# Side-chain swaps in a minibinder for Alba

The starting design is a 76-residue minibinder modelled with its first two helices against a largely helical face of Alba, a DNA/RNA-binding protein from Acidilobus. Nonpolar side chains meet in the middle of the interface, flanked by salt bridges.

Target sequence: MSQGQENVVLIGKKPVVNYMLALIEVFNSSPSAEVKVKARGKAICKAVDVISAVKARYFTNLYVKSFSADYEEVDTDKGKVKLPAVEITVALAPQGSQPTPQPAGQTS

Starting binder: SVERRAREAESFLRRAKKVLNKDQLRDLGRMYIDSLYLELSGLDEGGEPPEGEEFSPEEVEEVVRIAYEILDRILQ

In silico complex, binder last:
Amino acid sequence: MSQGQENVVLIGKKPVVNYMLALIEVFNSSPSAEVKVKARGKAICKAVDVISAVKARYFTNLYVKSFSADYEEVDTDKGKVKLPAVEITVALAPQGSQPTPQPAGQTS
Amino acid sequence: SVERRAREAESFLRRAKKVLNKDQLRDLGRMYIDSLYLELSGLDEGGEPPEGEEFSPEEVEEVVRIAYEILDRILQ
């Protein structure tokens, strides 16, 4: 089995709906996929908007699998600046069962 | 231009049709057109368009009208 590219949606200047469609397309094609939604600066709020809207309107079983945040340096005309940046991994929970939150480290 | 934005709208809506049912397409299509209107009218929240390319009110109305016509046709 060959692996292609990760499913990444980088939130930029386009409207929320454009990123929503990108997410919808991935999950429609591959319901077991994971999507990394990446954003920095003001786009972080937009990333949350995109994820929330897709969950509310199209995939109620969407959940945040992981969330990471850190500074990212960006070159500007006036030098380097640090912007907050996030990587939000989302996936679809299996239909027909309710996921139960489980503590980390519990195995069986 | 009006023509380019109308082609972009058609491309978006046709992509959406491939993965959405009729009710979902109507919903996302309306959101797209609302977003398009705000962008072209310079009423977009949280951002200022940095380009000098502006659309007259008549041009904005024309793009929006065409986008709704496309959505209606796709929903038939």
């Amino acid at each position: 089995m060959s692996q292609g590219q990760e499913n990444v949606v980088l939130i930029g200047k386009k409207p929320v709906v454009n990123y929503m469609l990108a997410l919808i397309e991935v999950f429609n094609s591959s319901p077991s996929a994971e999507v990394k939604v990446k954003a920095r600066g003001k786009a972080i709020c937009k990333a949350v908007d995109v994820i929330s809207a897709v969950k509310a309107r199209y995939f109620t079983n969407l959940y945040v699998k992981s969330f990471s945040a850190d500074y990212e340096e960006v070159d500007t005309d006036k030098g380097k600046v640090k912007l907050p940046a996030v990587e939000i991994t989302v996936a679809l929970a299996p239909q027909g069962s309710q996921p139960t939150p489980q503590p980390a480290g519990q195995t069986s | 231009s009006v023509e380019r934005r109308a082609r972009e709208a058609e491309s978006f809506l046709r992509r959406a049709k491939k993965v959405l049912n009729k009710d979902q397409l109507r919903d996302l299509g309306r959101m797209y057109i609302d977003s398009l209107y705000l962008e072209l009218s310079g009423l977009d929240e949280g951002g200022e368009p940095p380009e000098g390319e502006e659309f007259s009110p008549e041009e904005v109305e024309e793009v929006v009208r065409i986008a709704y016509e496309i959505l209606d046709r796709i929903l038939q």

The binder covers the target's Val17, Met20, Leu21, Ile24 and Tyr58, and pairs charges with the target's Glu25 and Arg57. All structures and outcomes here are computed predictions about the interface, not measurements. Each round makes one or more swaps in the parent sequence, the best binder so far, and is compared with it.

1. The binder's Ala16, in the first helix, rests against the target's Leu21. What follows from changing alanine 16 to isoleucine? The swap is predicted to diminish binding, and the variant has no reliable placement on the target. A branched side chain probably needs more room than this spot offers.

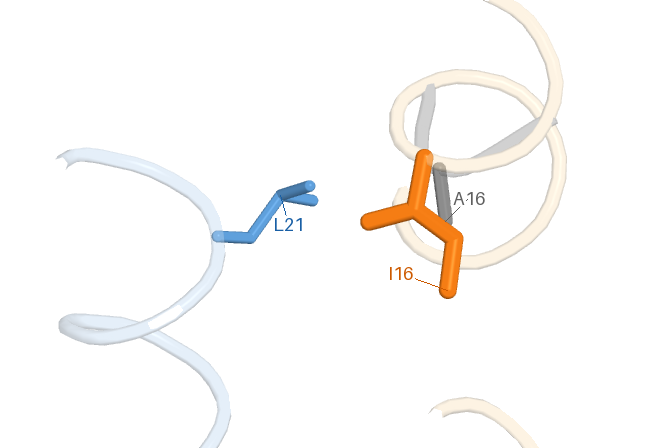
Alanine 16 to isoleucine, overlaid on the parent's pose near target Leu21, with the old side chain gray, the new one orange and target residues blue. Throughout, dashed lines are the polar contacts of just the one model drawn; the discussion ignores those that don't recur across predictions.

2. In the binder's second helix, Leu28 touches target Leu21 and Tyr58, with a backbone hydrogen bond to the latter, while Tyr32 touches target Val17. How do leucine 28 to valine and tyrosine 32 to arginine fare together? They give a poorer predicted binder whose pose is uncertain. Either shortening a nonpolar contact or putting charge beside a valine could be responsible.

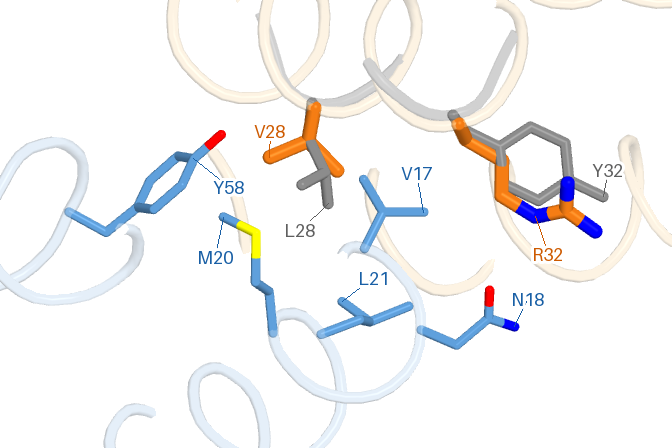
Leucine 28 to valine and tyrosine 32 to arginine, overlaid on the parent's pose near target Val17, Leu21 and Tyr58.

3. What if the binder's contact with target Val17 is altered by tyrosine 32 to asparagine alone? This variant is predicted to bind more weakly, and no dependable arrangement emerges. A short, polar amide presumably covers the valine less well than an aromatic ring.

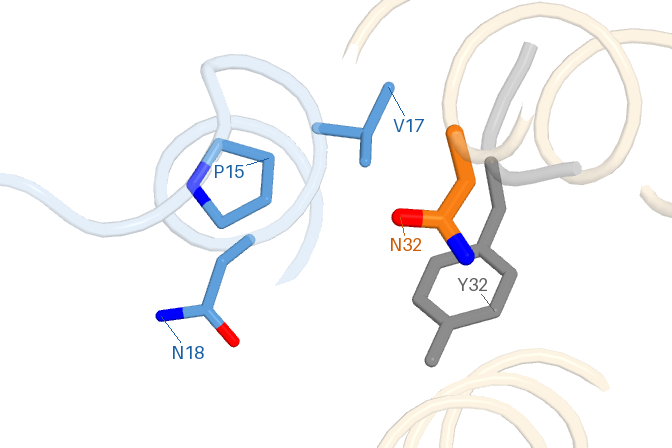
Tyrosine 32 to asparagine, with target Pro15, Val17 and Asn18.

4. The binder's Val19, in the first helix, lies against target Glu25 and Asn28. What does valine 19 to isoleucine do? It brings a predicted loss, with the docking left in doubt. Isoleucine is only one carbon larger, which suggests that space here is tight.

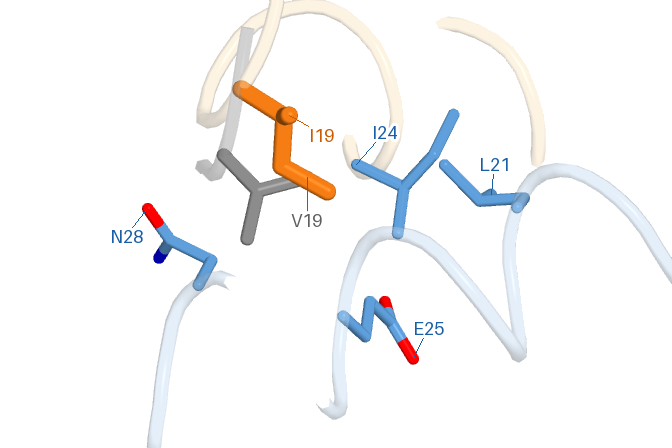
Valine 19 to isoleucine, with target Ile24, Glu25 and Asn28.

5. The binder's Ala16 meets target Leu21, and its Gln24, in the second helix, meets target Tyr58. What comes of alanine 16 to tyrosine with glutamine 24 to isoleucine? The pair is predicted to diminish binding and yields no trustworthy pose. Crowding at position 16 would agree with round 1, though the two effects cannot be separated.

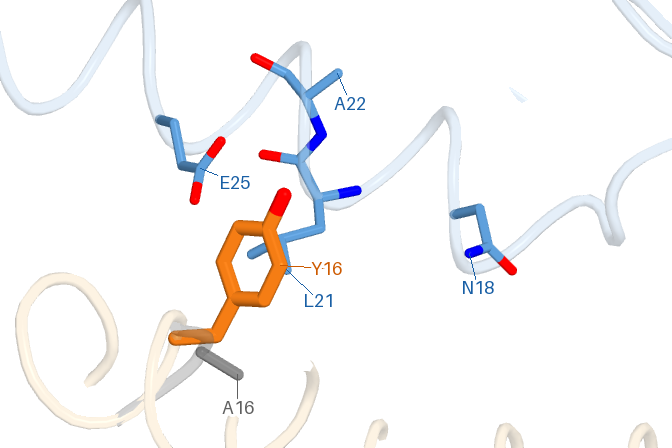
Alanine 16 to tyrosine, overlaid on the parent's pose near target Asn18, Leu21 and Glu25.

6. The binder's Phe12 spreads from the first helix across target Val17, Asn18 and Leu21. How does phenylalanine 12 to isoleucine compare? The result is a poorer predicted binder that cannot be placed with confidence. Isoleucine is also nonpolar, so the ring's reach and flat shape may be what matters.

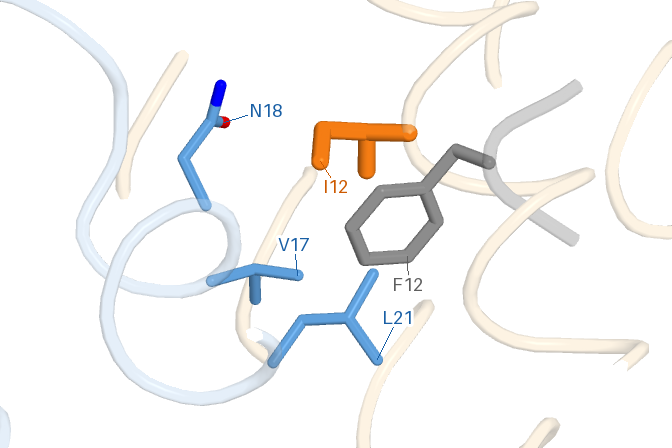
Phenylalanine 12 to isoleucine, with target Val17, Asn18 and Leu21.

7. Against that same patch, what is the effect of phenylalanine 12 to tyrosine? Predicted binding is about the same, and the parent sequence stays. The pose shifts, with the new ring touching target Val17 and Leu21 and hydrogen bonding to that valine's backbone. Keeping a ring seems to preserve enough packing, while the added bond brings no evident net benefit.

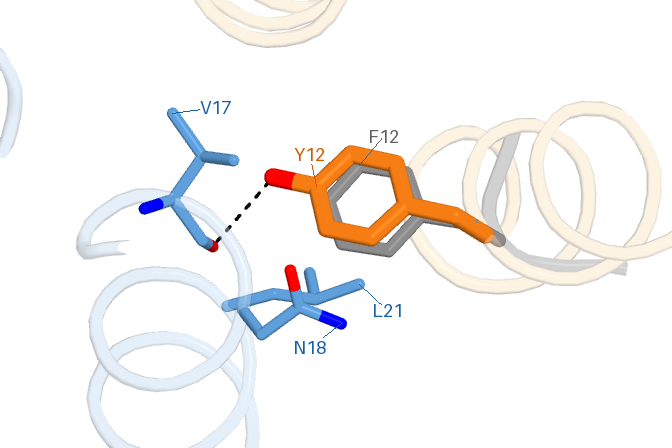
Phenylalanine 12 to tyrosine, with target Val17, Asn18 and Leu21.

8. The binder's Leu20, in the loop between the first two helices, leans on target Ile24. What happens with leucine 20 to lysine? Binding is predicted to weaken, and the geometry of the complex is unresolved. A charged side chain is probably a poor partner for this nonpolar spot.

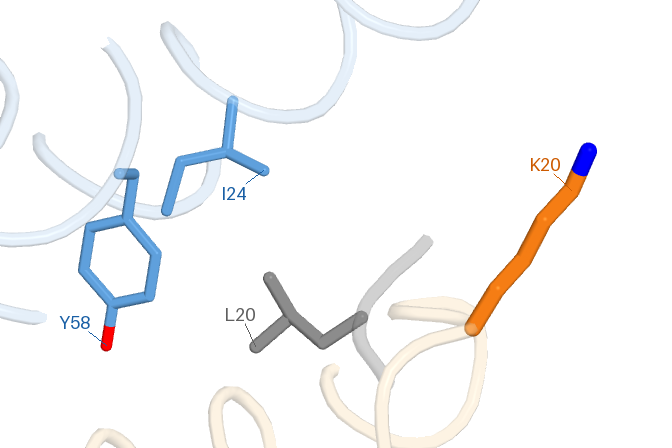
Leucine 20 to lysine, with target Ile24 and Tyr58.

9. Neither Tyr37, in the binder's second helix, nor Gly46, in the following loop, touches the target consistently. What do tyrosine 37 to lysine and glycine 46 to aspartate do together? Predicted binding is essentially unchanged, so neither is kept. The new residues also make no lasting contact, which likely explains the result.

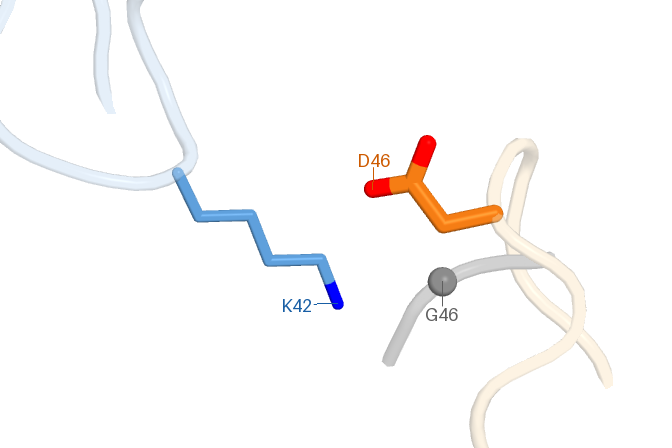
Glycine 46 to aspartate, with target Lys42.

10. The binder's Asp44, in that loop, has no regular partner on the target. How does aspartate 44 to tyrosine turn out? It gives a large predicted gain and enters the parent sequence. The tyrosine grazes target Pro15 and Lys46, and the binder's Glu48 now meets target Lys13. The ring may help settle the loop against the target, although such light contacts hardly explain the size of the effect.

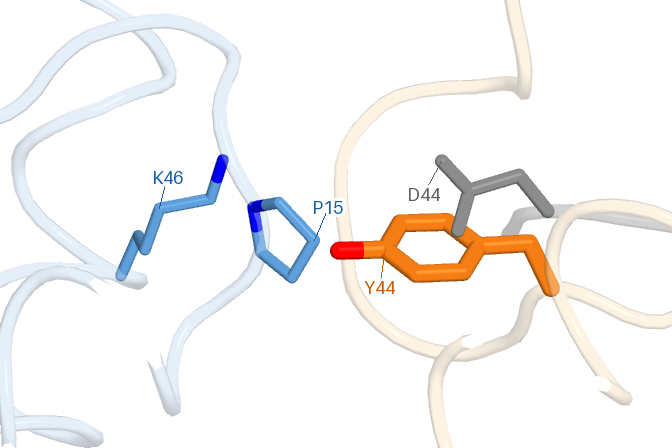
Aspartate 44 to tyrosine, with target Pro15 and Lys46.

11. The binder's Phe12 still covers target Val17, Asn18 and Leu21. What about phenylalanine 12 to leucine? The variant is predicted to bind more weakly. Leucine keeps target Val17 and Asn18, but both it and the binder's Leu28 lose target Leu21, while the binder's Tyr32 picks up target Pro15. Thinner coverage of the target's central leucine is the likely cost.

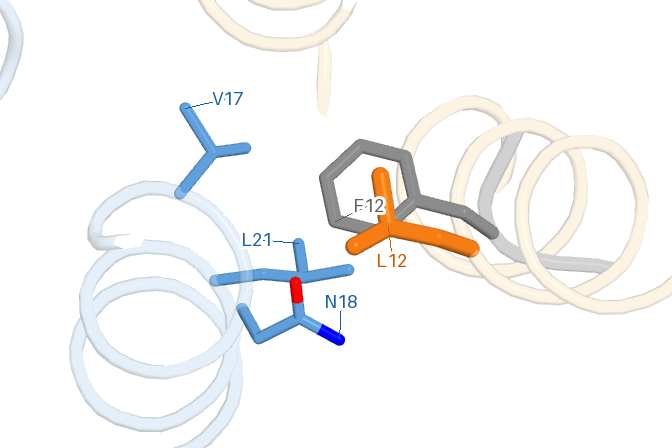
Phenylalanine 12 to leucine, with target Val17, Asn18 and Leu21.

12. The binder's Leu28 sits against target Leu21 and Tyr58, and its loop residue Glu48 against target Lys13. What results from leucine 28 to valine plus glutamate 48 to asparagine? The predicted loss is large, and no convincing pose remains. Valine is shorter and less suited to a helix, while asparagine removes a negative charge near a lysine, so either could contribute.

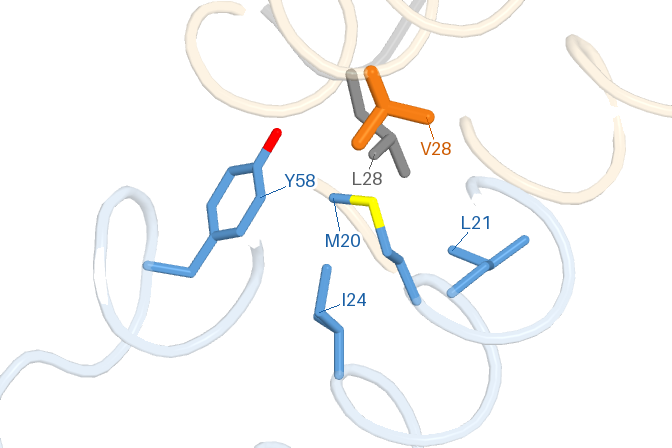
Leucine 28 to valine, with target Met20, Leu21, Ile24 and Tyr58.

13. In the second helix, the binder's Asp27 forms a salt bridge with target Arg57 and a hydrogen bond with target Tyr58, while its Leu28 contacts target Leu21 and Tyr58. How do aspartate 27 to glutamate and leucine 28 to serine fare? They make a far poorer predicted binder with no settled position. Small, polar serine may leave the nonpolar patch uncovered, but this round does not isolate it.

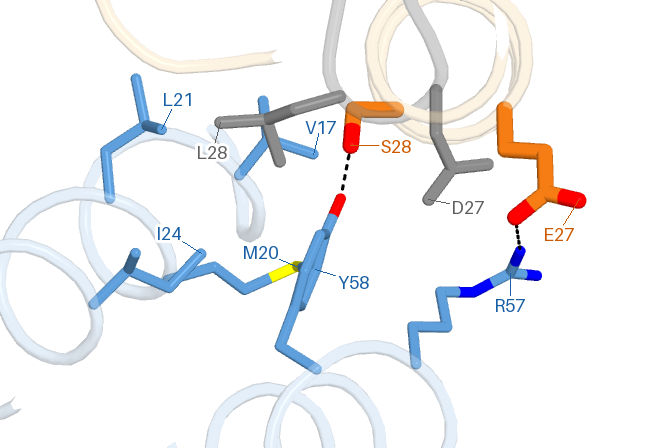
Aspartate 27 to glutamate and leucine 28 to serine, with target Leu21, Arg57 and Tyr58.

14. The binder's Arg15, in the first helix, lies along target Leu21 and forms a salt bridge with target Glu25. What does arginine 15 to histidine change? It is predicted to diminish binding. Histidine keeps the leucine contact but loses the bridge, plausibly because it is shorter and mostly uncharged. Elsewhere, binder Leu20 gains contact with target Leu21 and Ile24, and binder Gln24 hydrogen bonds to target Asn28, while binder Val19 and Glu48 part from target Asn28 and Lys13, respectively.

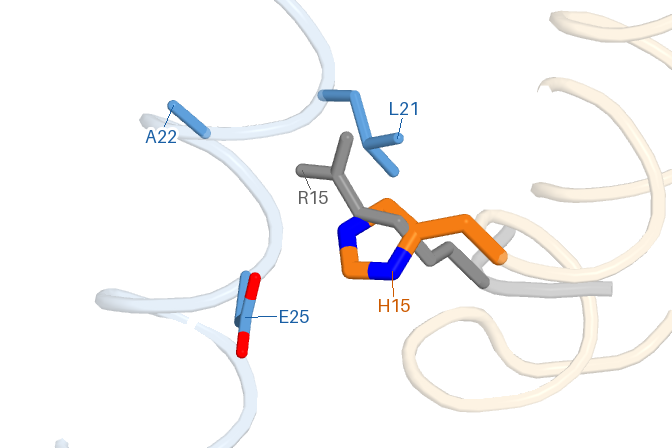
Arginine 15 to histidine, with target Leu21, Ala22 and Glu25.

15. At the same site beside target Leu21 and Glu25, what follows from arginine 15 to glycine? The design is predicted to bind far more weakly, and its placement is unclear. With no side chain, glycine presumably gives up both the packing and the salt bridge, and it may loosen the helix too.

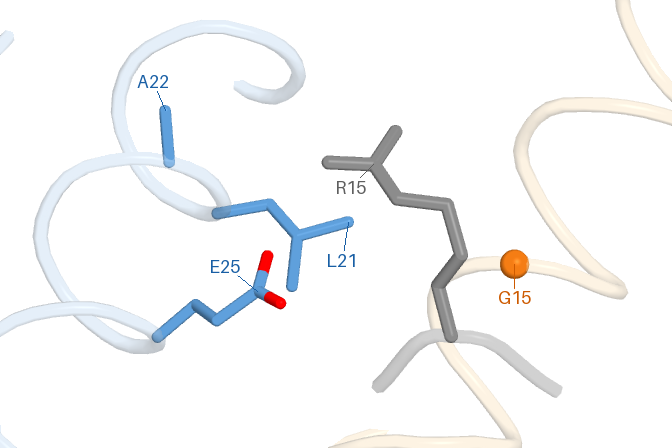
Arginine 15 to glycine, with target Leu21, Ala22 and Glu25.

16. With Tyr44 now in the binder, how does phenylalanine 12 to isoleucine play out over target Val17, Asn18 and Leu21? It brings a large predicted loss, again without a reliable pose. The altered loop apparently cannot make up for removing the ring.

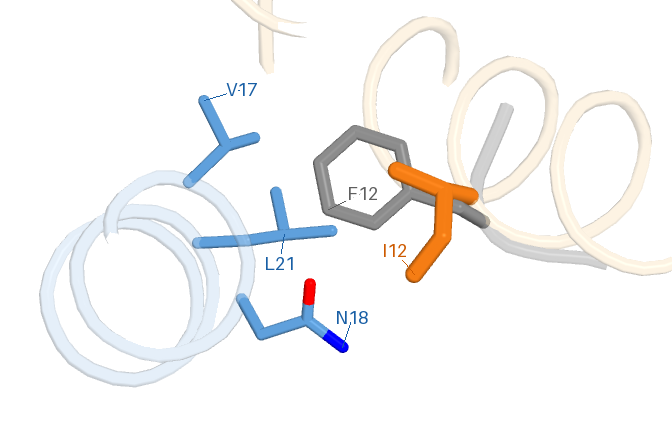
Phenylalanine 12 to isoleucine, with target Val17, Asn18 and Leu21.

17. The binder's Leu25, in the second helix, makes no persistent contact with the target. What is the effect of leucine 25 to phenylalanine? The swap is predicted to boost binding and is carried forward. The ring finds no steady target partner either, though binder Leu20 gains contact with target Ile24 and binder Glu48 leaves target Lys13. These contacts do not clearly explain the result, which might reflect packing within the binder.

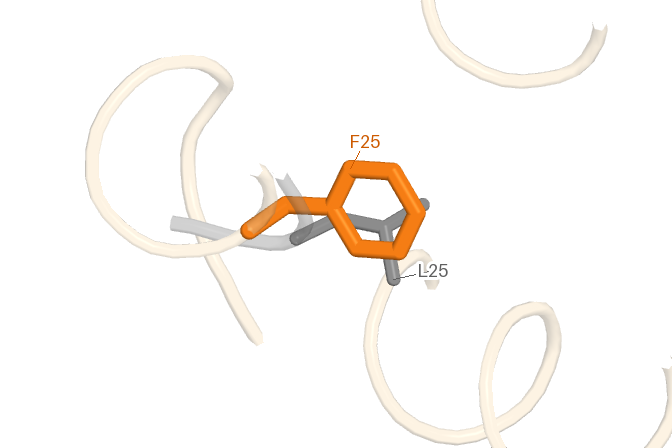
Leucine 25 to phenylalanine, with no target residue near enough to be drawn.

18. The binder's Asp27 still engages target Arg57 and Tyr58, while its Glu39, farther along the second helix, only brushes target Pro15. What comes of aspartate 27 to glutamate with glutamate 39 to leucine? This variant is predicted to bind more tightly, and both swaps are kept. Binder Glu27 retains the salt bridge but drops the hydrogen bond to target Tyr58. Binder Leu39 and Tyr44 both settle against target Pro15, and the tyrosine hydrogen bonds to the backbone of target Val16. Nonpolar cover for the proline is a plausible cause, though neither swap is tested alone. Glutamate's presence here also points to serine as the likelier problem in round 13.

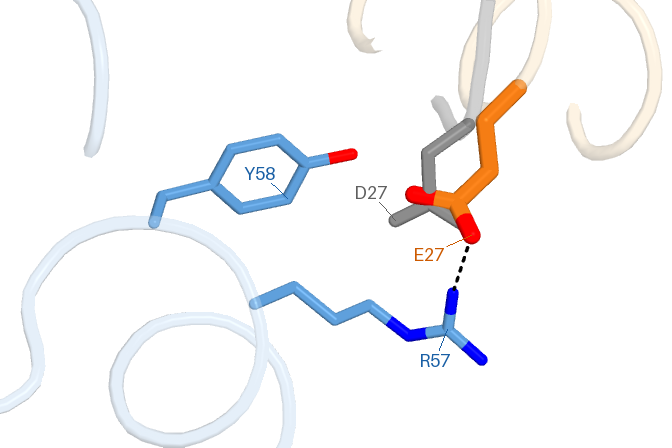
Aspartate 27 to glutamate, with target Arg57 and Tyr58.

The best design overall comes from round 18 and is a far better predicted binder than the start, with a confidently modelled interface. It carries leucine 25 to phenylalanine, aspartate 27 to glutamate, glutamate 39 to leucine and aspartate 44 to tyrosine.

Final binder: SVERRAREAESFLRRAKKVLNKDQFRELGRMYIDSLYLLLSGLYEGGEPPEGEEFSPEEVEEVVRIAYEILDRILQ

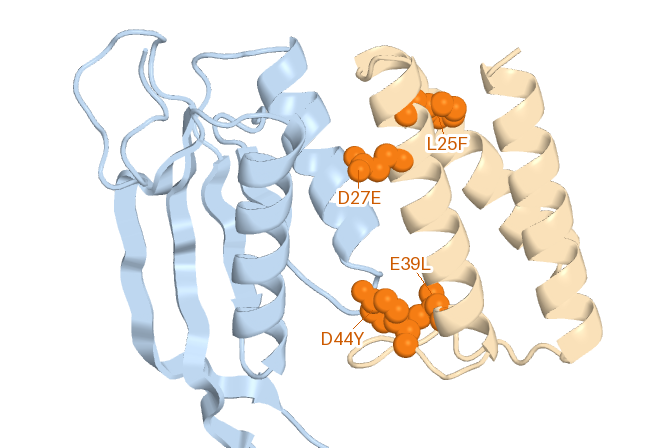
The whole final complex, with the target pale blue, the binder pale orange and the side chains that differ from the start as orange spheres.

Against this target, the predictions favor close-fitting nonpolar cover for its Val17, Met20, Leu21, Ile24 and Tyr58. On the binder, that means an aromatic ring at 12, small residues such as Ala16 and Val19, leucine at 20 and tyrosine at 32. The binder's Leu28 and Met31 complete this core, although the former is only changed alongside other swaps and the latter is untested.

Around the core, the predictions favor binder Arg15 opposite target Glu25 and an acidic residue at binder position 27 opposite target Arg57. They also favor reaching target Pro15 with binder Tyr44 and possibly Leu39, while binder Phe25 appears to help indirectly. The binder changes they argue against are extra bulk at 16 or 19, loss of the ring at 12 or 32, lysine at 20, a short or neutral residue at 15 and, probably, a smaller side chain at 28.